Side-chain swaps in a nanobody modelled against a Vibrio DUF3024 protein

The target was a DUF3024 domain-containing protein from Vibrio sp. 10N.286.49.B3. Its site combined a charged, partly hydrophobic helical surface with neighbouring strand and loop residues.

Target sequence: MMITNIRHNRLMKLADDLCINRNQNHPVELGKSLFEPYPEGVEFLKAHYLLDSVHSEYTKPIARLVHDIVDETWLLWFVDEKEEWVVYPYLNQPASLEVLLTEIKYDPQGLIWG

Starting nanobody: QVQLAETGGGLVQPGGARTLSCAASESLPSDYFMGWYRQAPGKPRELVAEIIPHGTTIYGDSLKGRFTISRDNAANTVNLQMNNLAPEDTALYYCNAFRLGSRGDTDYWGQGTQVTVSS

A model of the two together, with the target as the first chain:
């Protein structure tokens, strides 16, 4: 449990750094990147703000980065056009944590953050 | 197996400065967390400073501004510059290198170097 907490805390530091980087370059009307702890991983969310930019109207989960203990792999899940959680189509086999975080950060396919 | 070796500890007068250095036995890739923790007698080990993958630094509470962590890739070291030292900074300082893995994490610790600030 303590070892799991230390590992999870370090994952949260990576997620926080990712969200800070994205938010530095995005207008508030496009939404802000947030994250929350998720079992065996992290969940990324997009917060939508009212036009006054100080109050979030709602948040929507948009991606999950989850460690599969059985296979000892990291997988990226996202919400498809049918609003279903599915494995990310460009990285549907297990990839390194660094590769997955890079895909979330830059979103080169525009499928994660929109 | 990576070995971490801390140097630079010793006795320091209050208000003084000191640089700790952590040499790794092999070059450490950029996907490692690398940093410094400390433990004073009777207290839990606490974060002093670390460089997360891609170079962002994180500091323990109240240490930012006095302590600076840096990485020297040519020397294969992680250095901790400590300024304005006070008796409460007396501790055993440990180097840590950690990587979140798919098939298990990697977690290396040095043996520690003592910093003692005279009262």

Numbering ran sequentially along each chain, not by an antibody scheme. Initially, the nanobody's CDR2 lay against target Lys13, Leu14 and Asp17, while CDR3 reached target Arg7, Arg10, Leu11, Trp74 and Leu97. Each design carried swaps in the nanobody and was compared with the incumbent, the best design so far. All structures and outcomes came from computation, and none from an assay.

1. L100W+G104K lowered predicted affinity. In CDR3, Leu100 had packed against target Arg7, Arg10, Leu11 and Leu97; tryptophan reached Trp74 but left Arg10 and Leu11. Lys104, like the glycine before it, found no steady partner, and Glu50 lost its salt bridge to target Lys13.

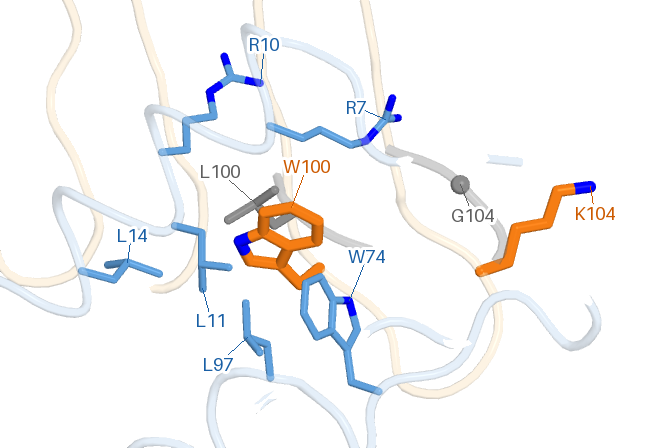
L100W+G104K near target Arg7, Arg10, Trp74 and Leu97, with old side chains gray, new ones orange and target residues blue. Each close-up shows one of several predicted models, with close polar atoms joined by dashes; the description keeps to bonds found in a majority of the models.

2. With I58T+G104K, computed binding went down sharply. CDR2's Ile58 had rested on target Lys13, but the variant could not be placed reliably. Suspicion fell on G104K, shared with design 1, which added positive charge near an already basic helix.

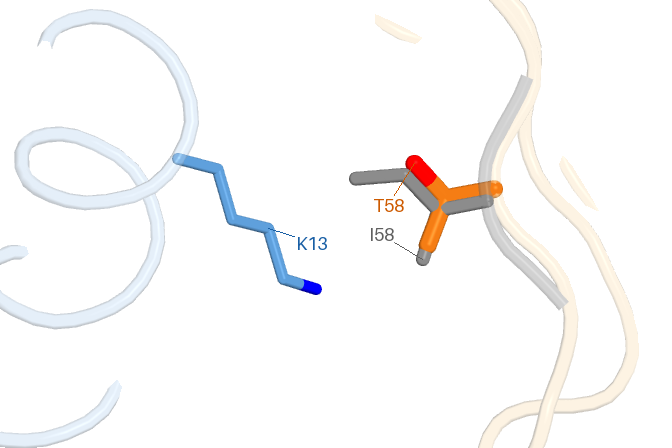
I58T laid onto the earlier pose, beside target Lys13.

3. I58T+L100W outperformed the start in silico and became the incumbent. Thr58 kept the packing on target Lys13 and added a hydrogen bond, which isoleucine's side chain cannot make. Trp100 covered leucine's former partners plus target Leu14 and Trp74, and His54 gained a hydrogen bond to target Glu98. Both swaps had fared poorly alongside G104K, further implicating that lysine.

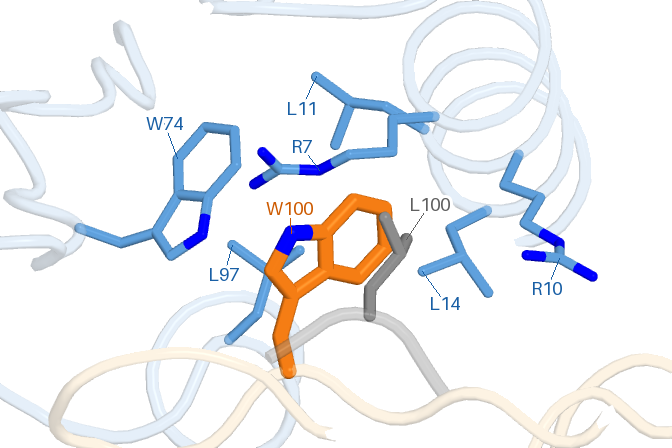
L100W among target Arg7, Arg10, Leu11, Leu14, Trp74 and Leu97.

4. S102K+D105A brought a large predicted loss, with no dependable binding mode. In CDR3, Ser102 had packed on target Ala95 and Asp105 had formed a salt bridge with target Arg7. Removing that acid while adding a long cation plausibly spoiled the charge match.

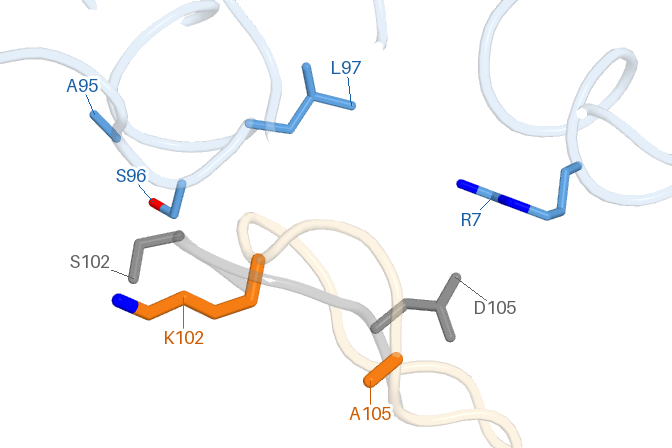
S102K+D105A laid onto the earlier pose, near target Arg7, Ala95 and Ser96.

5. H54N+W100L was predicted to be strongly deleterious. In CDR2, asparagine did not reproduce histidine's hydrogen bond to target Glu98. The restored leucine held target Arg7, Leu11 and Leu97 but gave up Arg10, Leu14 and Trp74. Either loss could have contributed.

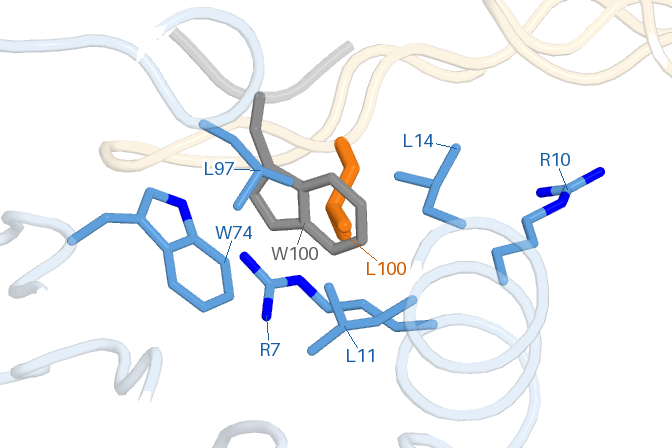
W100L among target Arg7, Arg10, Leu11, Leu14, Trp74 and Leu97.

6. Predicted affinity fell steeply with F33S+W100E, and the complex became uncertain. CDR1's Phe33 had shared target Arg10 and Leu14 with Trp100. A small hydroxyl and a carboxylate probably could not replace aromatic rings over leucines and the aliphatic stems of arginines.

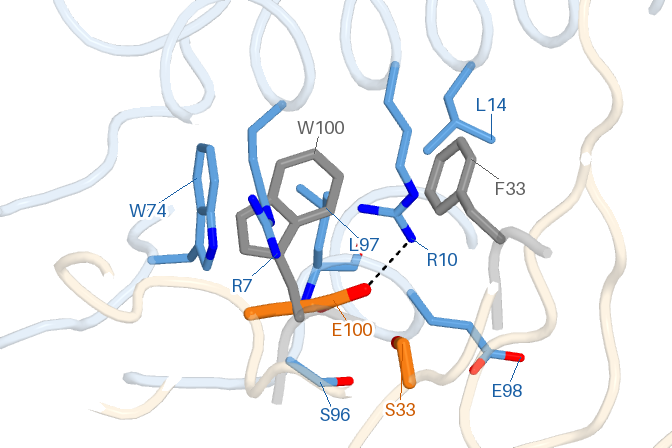
F33S+W100E near target Arg10, Leu14, Trp74 and Leu97.

7. I52L+S102A gave a predicted gain and was carried forward. CDR2's Ile52 had only grazed target Lys13, whereas leucine, branching farther from the backbone, packed on Lys13 and Leu14. Ala102 kept serine's contact with target Ala95 and added Ser96, while Arg103 reached target Pro94. Closer packing seemed responsible, though neither swap was isolated.

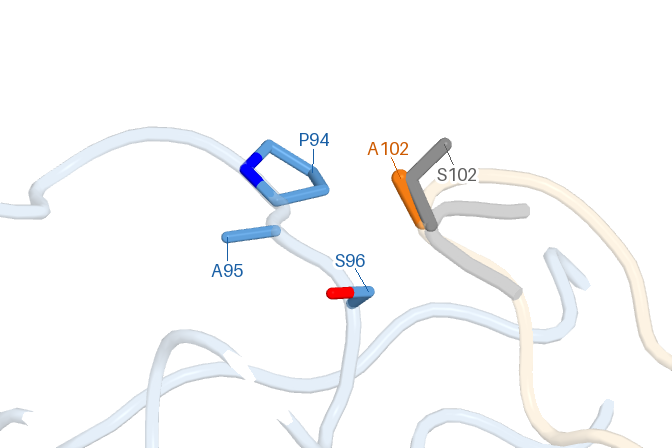
S102A beside target Pro94, Ala95 and Ser96.

8. L52Y+F98W underperformed badly in silico and yielded no trustworthy complex. Leu52 had fitted against target Lys13 and Leu14, and CDR3's Phe98 against target Arg7 and Arg10. Both replacements were larger and may have crowded the helix.

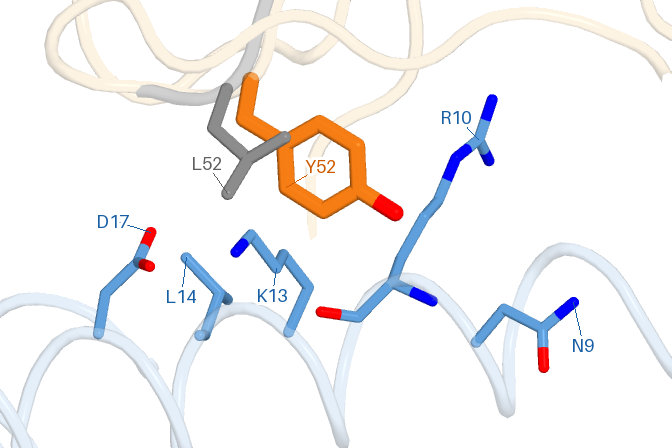
L52Y near target Arg10, Lys13, Leu14 and Asp17.

9. For T58F+G101E, computed binding dropped far below the incumbent's, and placement was unreliable. Phenylalanine lacked the hydroxyl that Thr58 offered target Lys13. CDR3's Gly101 had skimmed target Glu72, Trp74, Ala95 and Ser96, where glutamate may have been too bulky or been repelled.

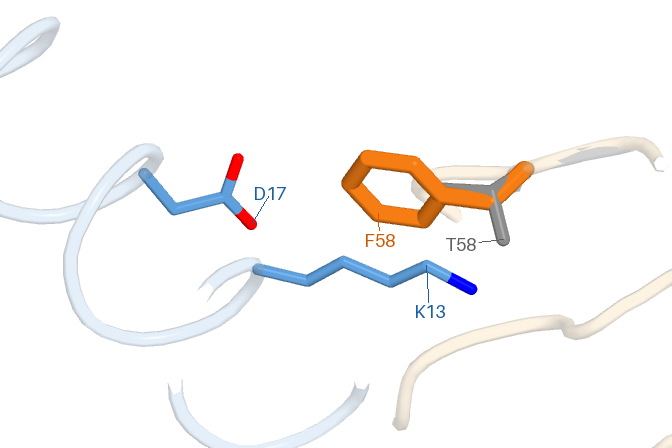
T58F laid onto the earlier pose, near target Lys13 and Asp17.

10. F98L+D105E produced a large predicted loss and no well-defined complex. Leucine removed the flat ring that had lain on target Arg7 and Arg10. Glutamate lengthened Asp105, which had bridged to target Arg7 and hydrogen-bonded to His67 and, through backbone, to the like-charged Glu72. This design alone could not apportion the loss.

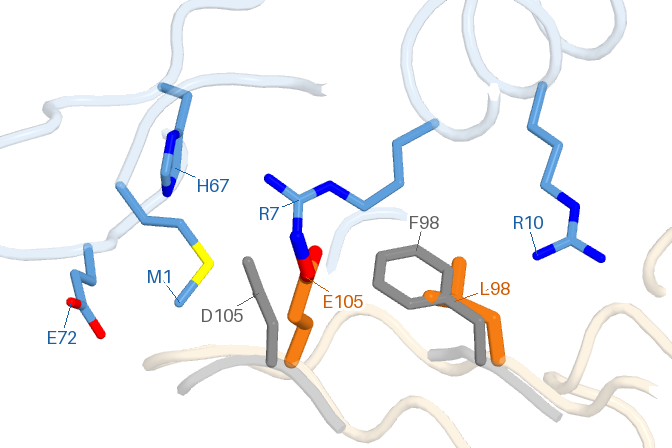
F98L+D105E near target Arg7, Arg10, His67 and Glu72.

11. Predicted affinity rose with D105E+T106I, which became the incumbent. Glu105 kept the salt bridge to target Arg7 and also packed along it, leaving His67 and the potentially repulsive Glu72. Leu52 gained packing on target Asp17. CDR3 position 106 had no steady contact before or after, so its contribution was unexplained. In hindsight, F98L was the likelier liability in design 10.

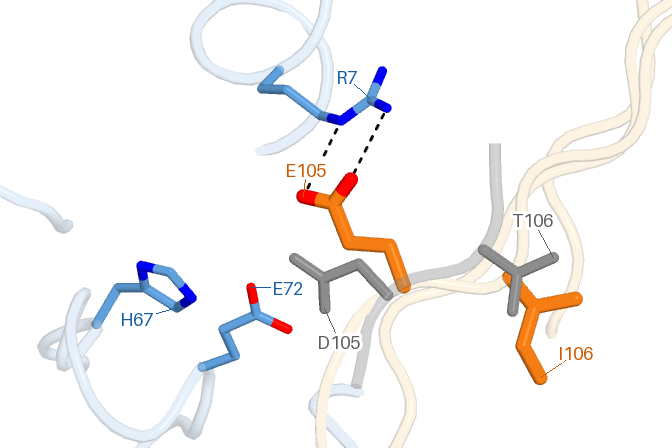
D105E+T106I near target Arg7, His67 and Glu72.

12. T56S+G104V sent computed binding far down. In CDR2, serine preserved threonine's hydrogen bond to target Asp17, but valine lost Gly104's backbone pairing with target Glu72. Both Glu50's salt bridge and Thr58's hydrogen bond to target Lys13 also disappeared. Together with the G104K designs, this suggested that the loop needed glycine's flexibility.

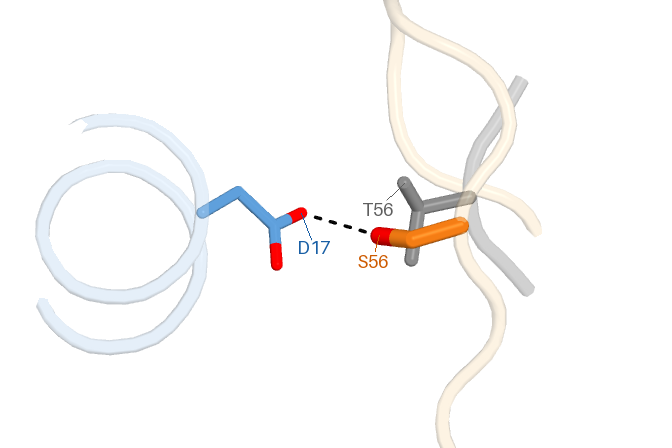
T56S beside target Asp17.

13. H54R+E105D was predicted to be deleterious. Arginine replaced histidine's hydrogen bond and packing on target Glu98 with a salt bridge, but approached the like-charged target Lys105. The binder's restored Asp105 still bridged to target Arg7 without packing on it. The new ion pair apparently did not offset these costs.

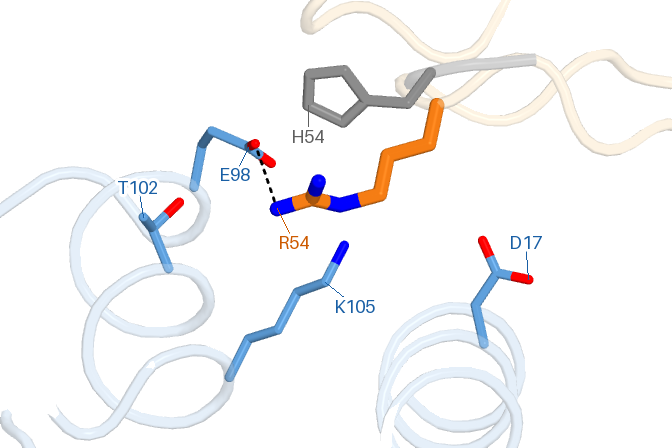
H54R near target Asp17, Glu98, Thr102 and Lys105.

14. T56K+T58W underperformed in silico. Lys56 merely packed on target Asp17, forming no salt bridge, and Trp58 merely packed on target Lys13. Both threonine hydrogen bonds were gone, suggesting that bulk was a poor substitute for short polar side chains here.

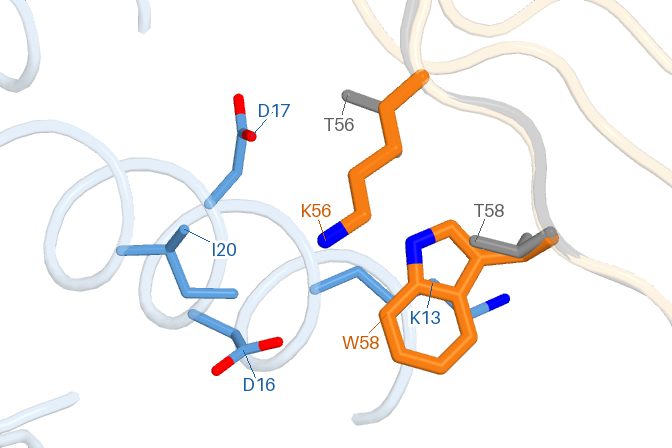
T56K+T58W near target Lys13, Asp16, Asp17 and Ile20.

15. Predicted affinity fell markedly with P53V+N96Q. CDR3's Gln96 retained asparagine's hydrogen bond to target Arg10, but Val53 lost proline's packing on target Leu14. Nearby, His54 no longer hydrogen-bonded to target Glu98, and Glu50 no longer bridged to target Lys13. Proline's rigidity may have been holding CDR2 in shape.

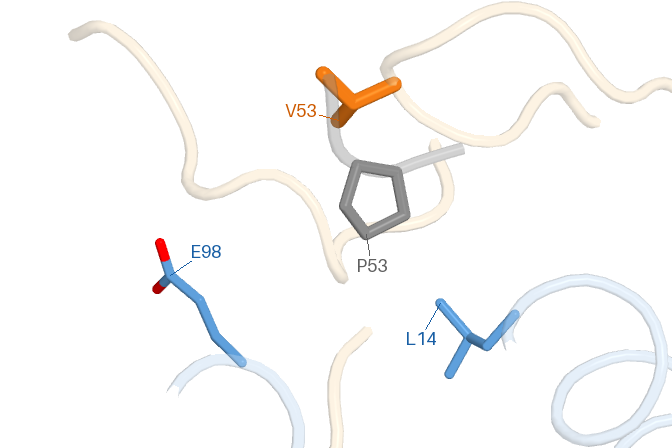
P53V near target Leu14 and Glu98.

16. A large predicted loss followed G101D+D107S. Gly101 had brushed target Ala95 and Ser96, whereas aspartate found no steady partner. Serine removed the salt bridge from CDR3's Asp107 to target Arg7, and CDR1's Asp31 sat close to the like-charged target Glu98. Poorer electrostatics offered a plausible explanation.

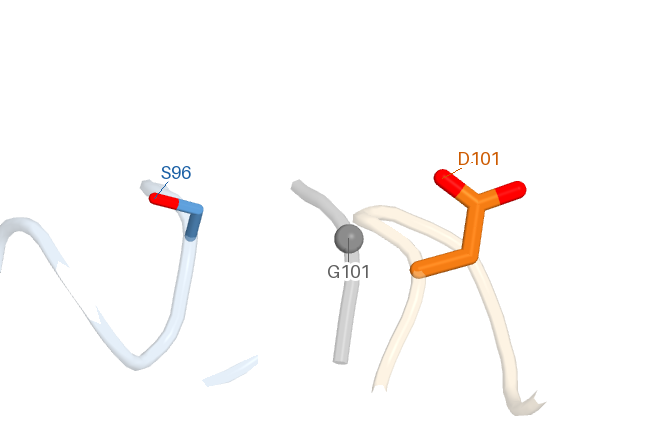
G101D beside target Ser96.

17. F33E+R99M was predicted to be strongly deleterious, leaving the binding mode unresolved. CDR3's Arg99 had only grazed target Ser96, whereas Phe33 had packed on target Arg10 and Leu14. As in design 6, losing that ring was a likely cause, even though glutamate could in principle pair with arginine.

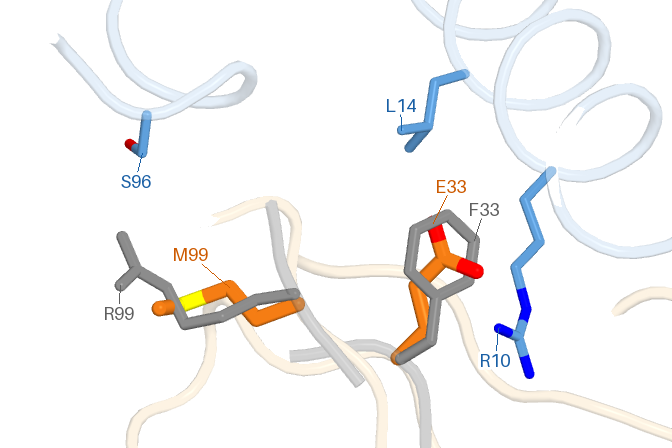
F33E+R99M near target Arg10, Leu14 and Ser96.

18. Computed binding went down steeply with H54S+W100F. Phe100 touched the same target residues as tryptophan, but Ser54 left target Glu98 to hydrogen-bond with Asp17. Phe98's packing and Asp107's salt bridge on target Arg7 were also lost. Either the missing histidine or the smaller ring could have loosened the interface.

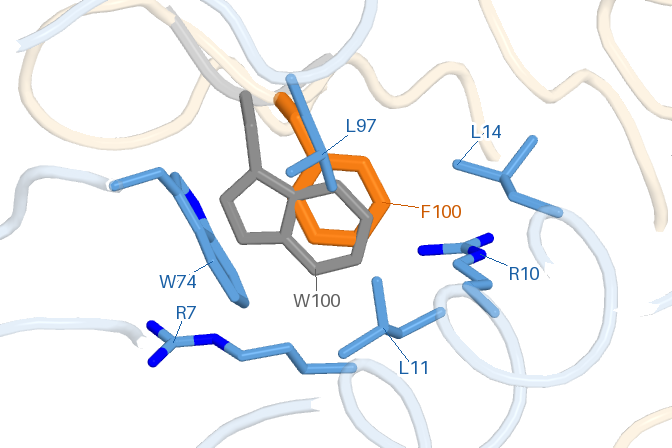
W100F among target Arg7, Arg10, Leu11, Leu14, Trp74 and Leu97.

The best design overall was design 11, carrying I52L+I58T+L100W+S102A+D105E+T106I. It far outperformed the start in silico, and its interface was modelled with confidence.

Final nanobody: QVQLAETGGGLVQPGGARTLSCAASESLPSDYFMGWYRQAPGKPRELVAEILPHGTTTYGDSLKGRFTISRDNAANTVNLQMNNLAPEDTALYYCNAFRWGARGEIDYWGQGTQVTVSS

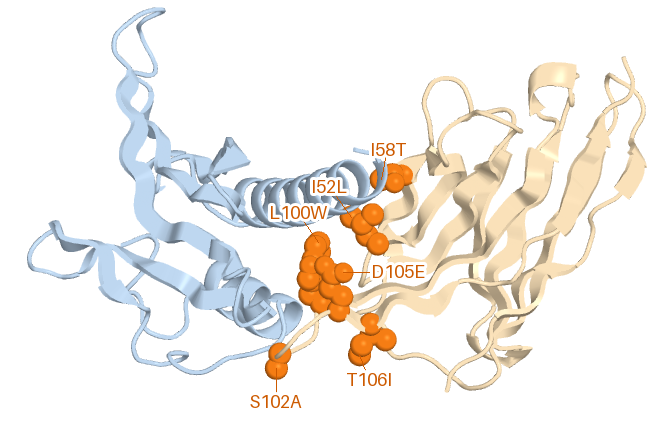
The final complex, with the target pale blue, the binder pale orange and side chains differing from the start as orange spheres.

Although paired swaps left individual contributions uncertain, the predictions favored an aromatic core on the binder: Trp100 spanning target Arg7, Arg10, Leu11, Leu14, Trp74 and Leu97, flanked by Phe33 and Phe98. Around it, acids met the basic helix, with Glu105 and Asp107 on target Arg7 and Glu50 on target Arg10 and Lys13. Compact polar side chains suited the edge, with Thr56 on target Asp17, Thr58 on target Lys13 and His54 on target Glu98. Leu52 and Pro53 supplied close packing, while Gly101, Ala102 and Gly104 kept CDR3 small beside the target's loop and strand. The predictions disfavored designs that shrank or polarized the aromatic core, enlarged Leu52, Phe98 or the edge threonines, removed an acid facing target Arg7, or replaced His54, Pro53 or either of those glycines.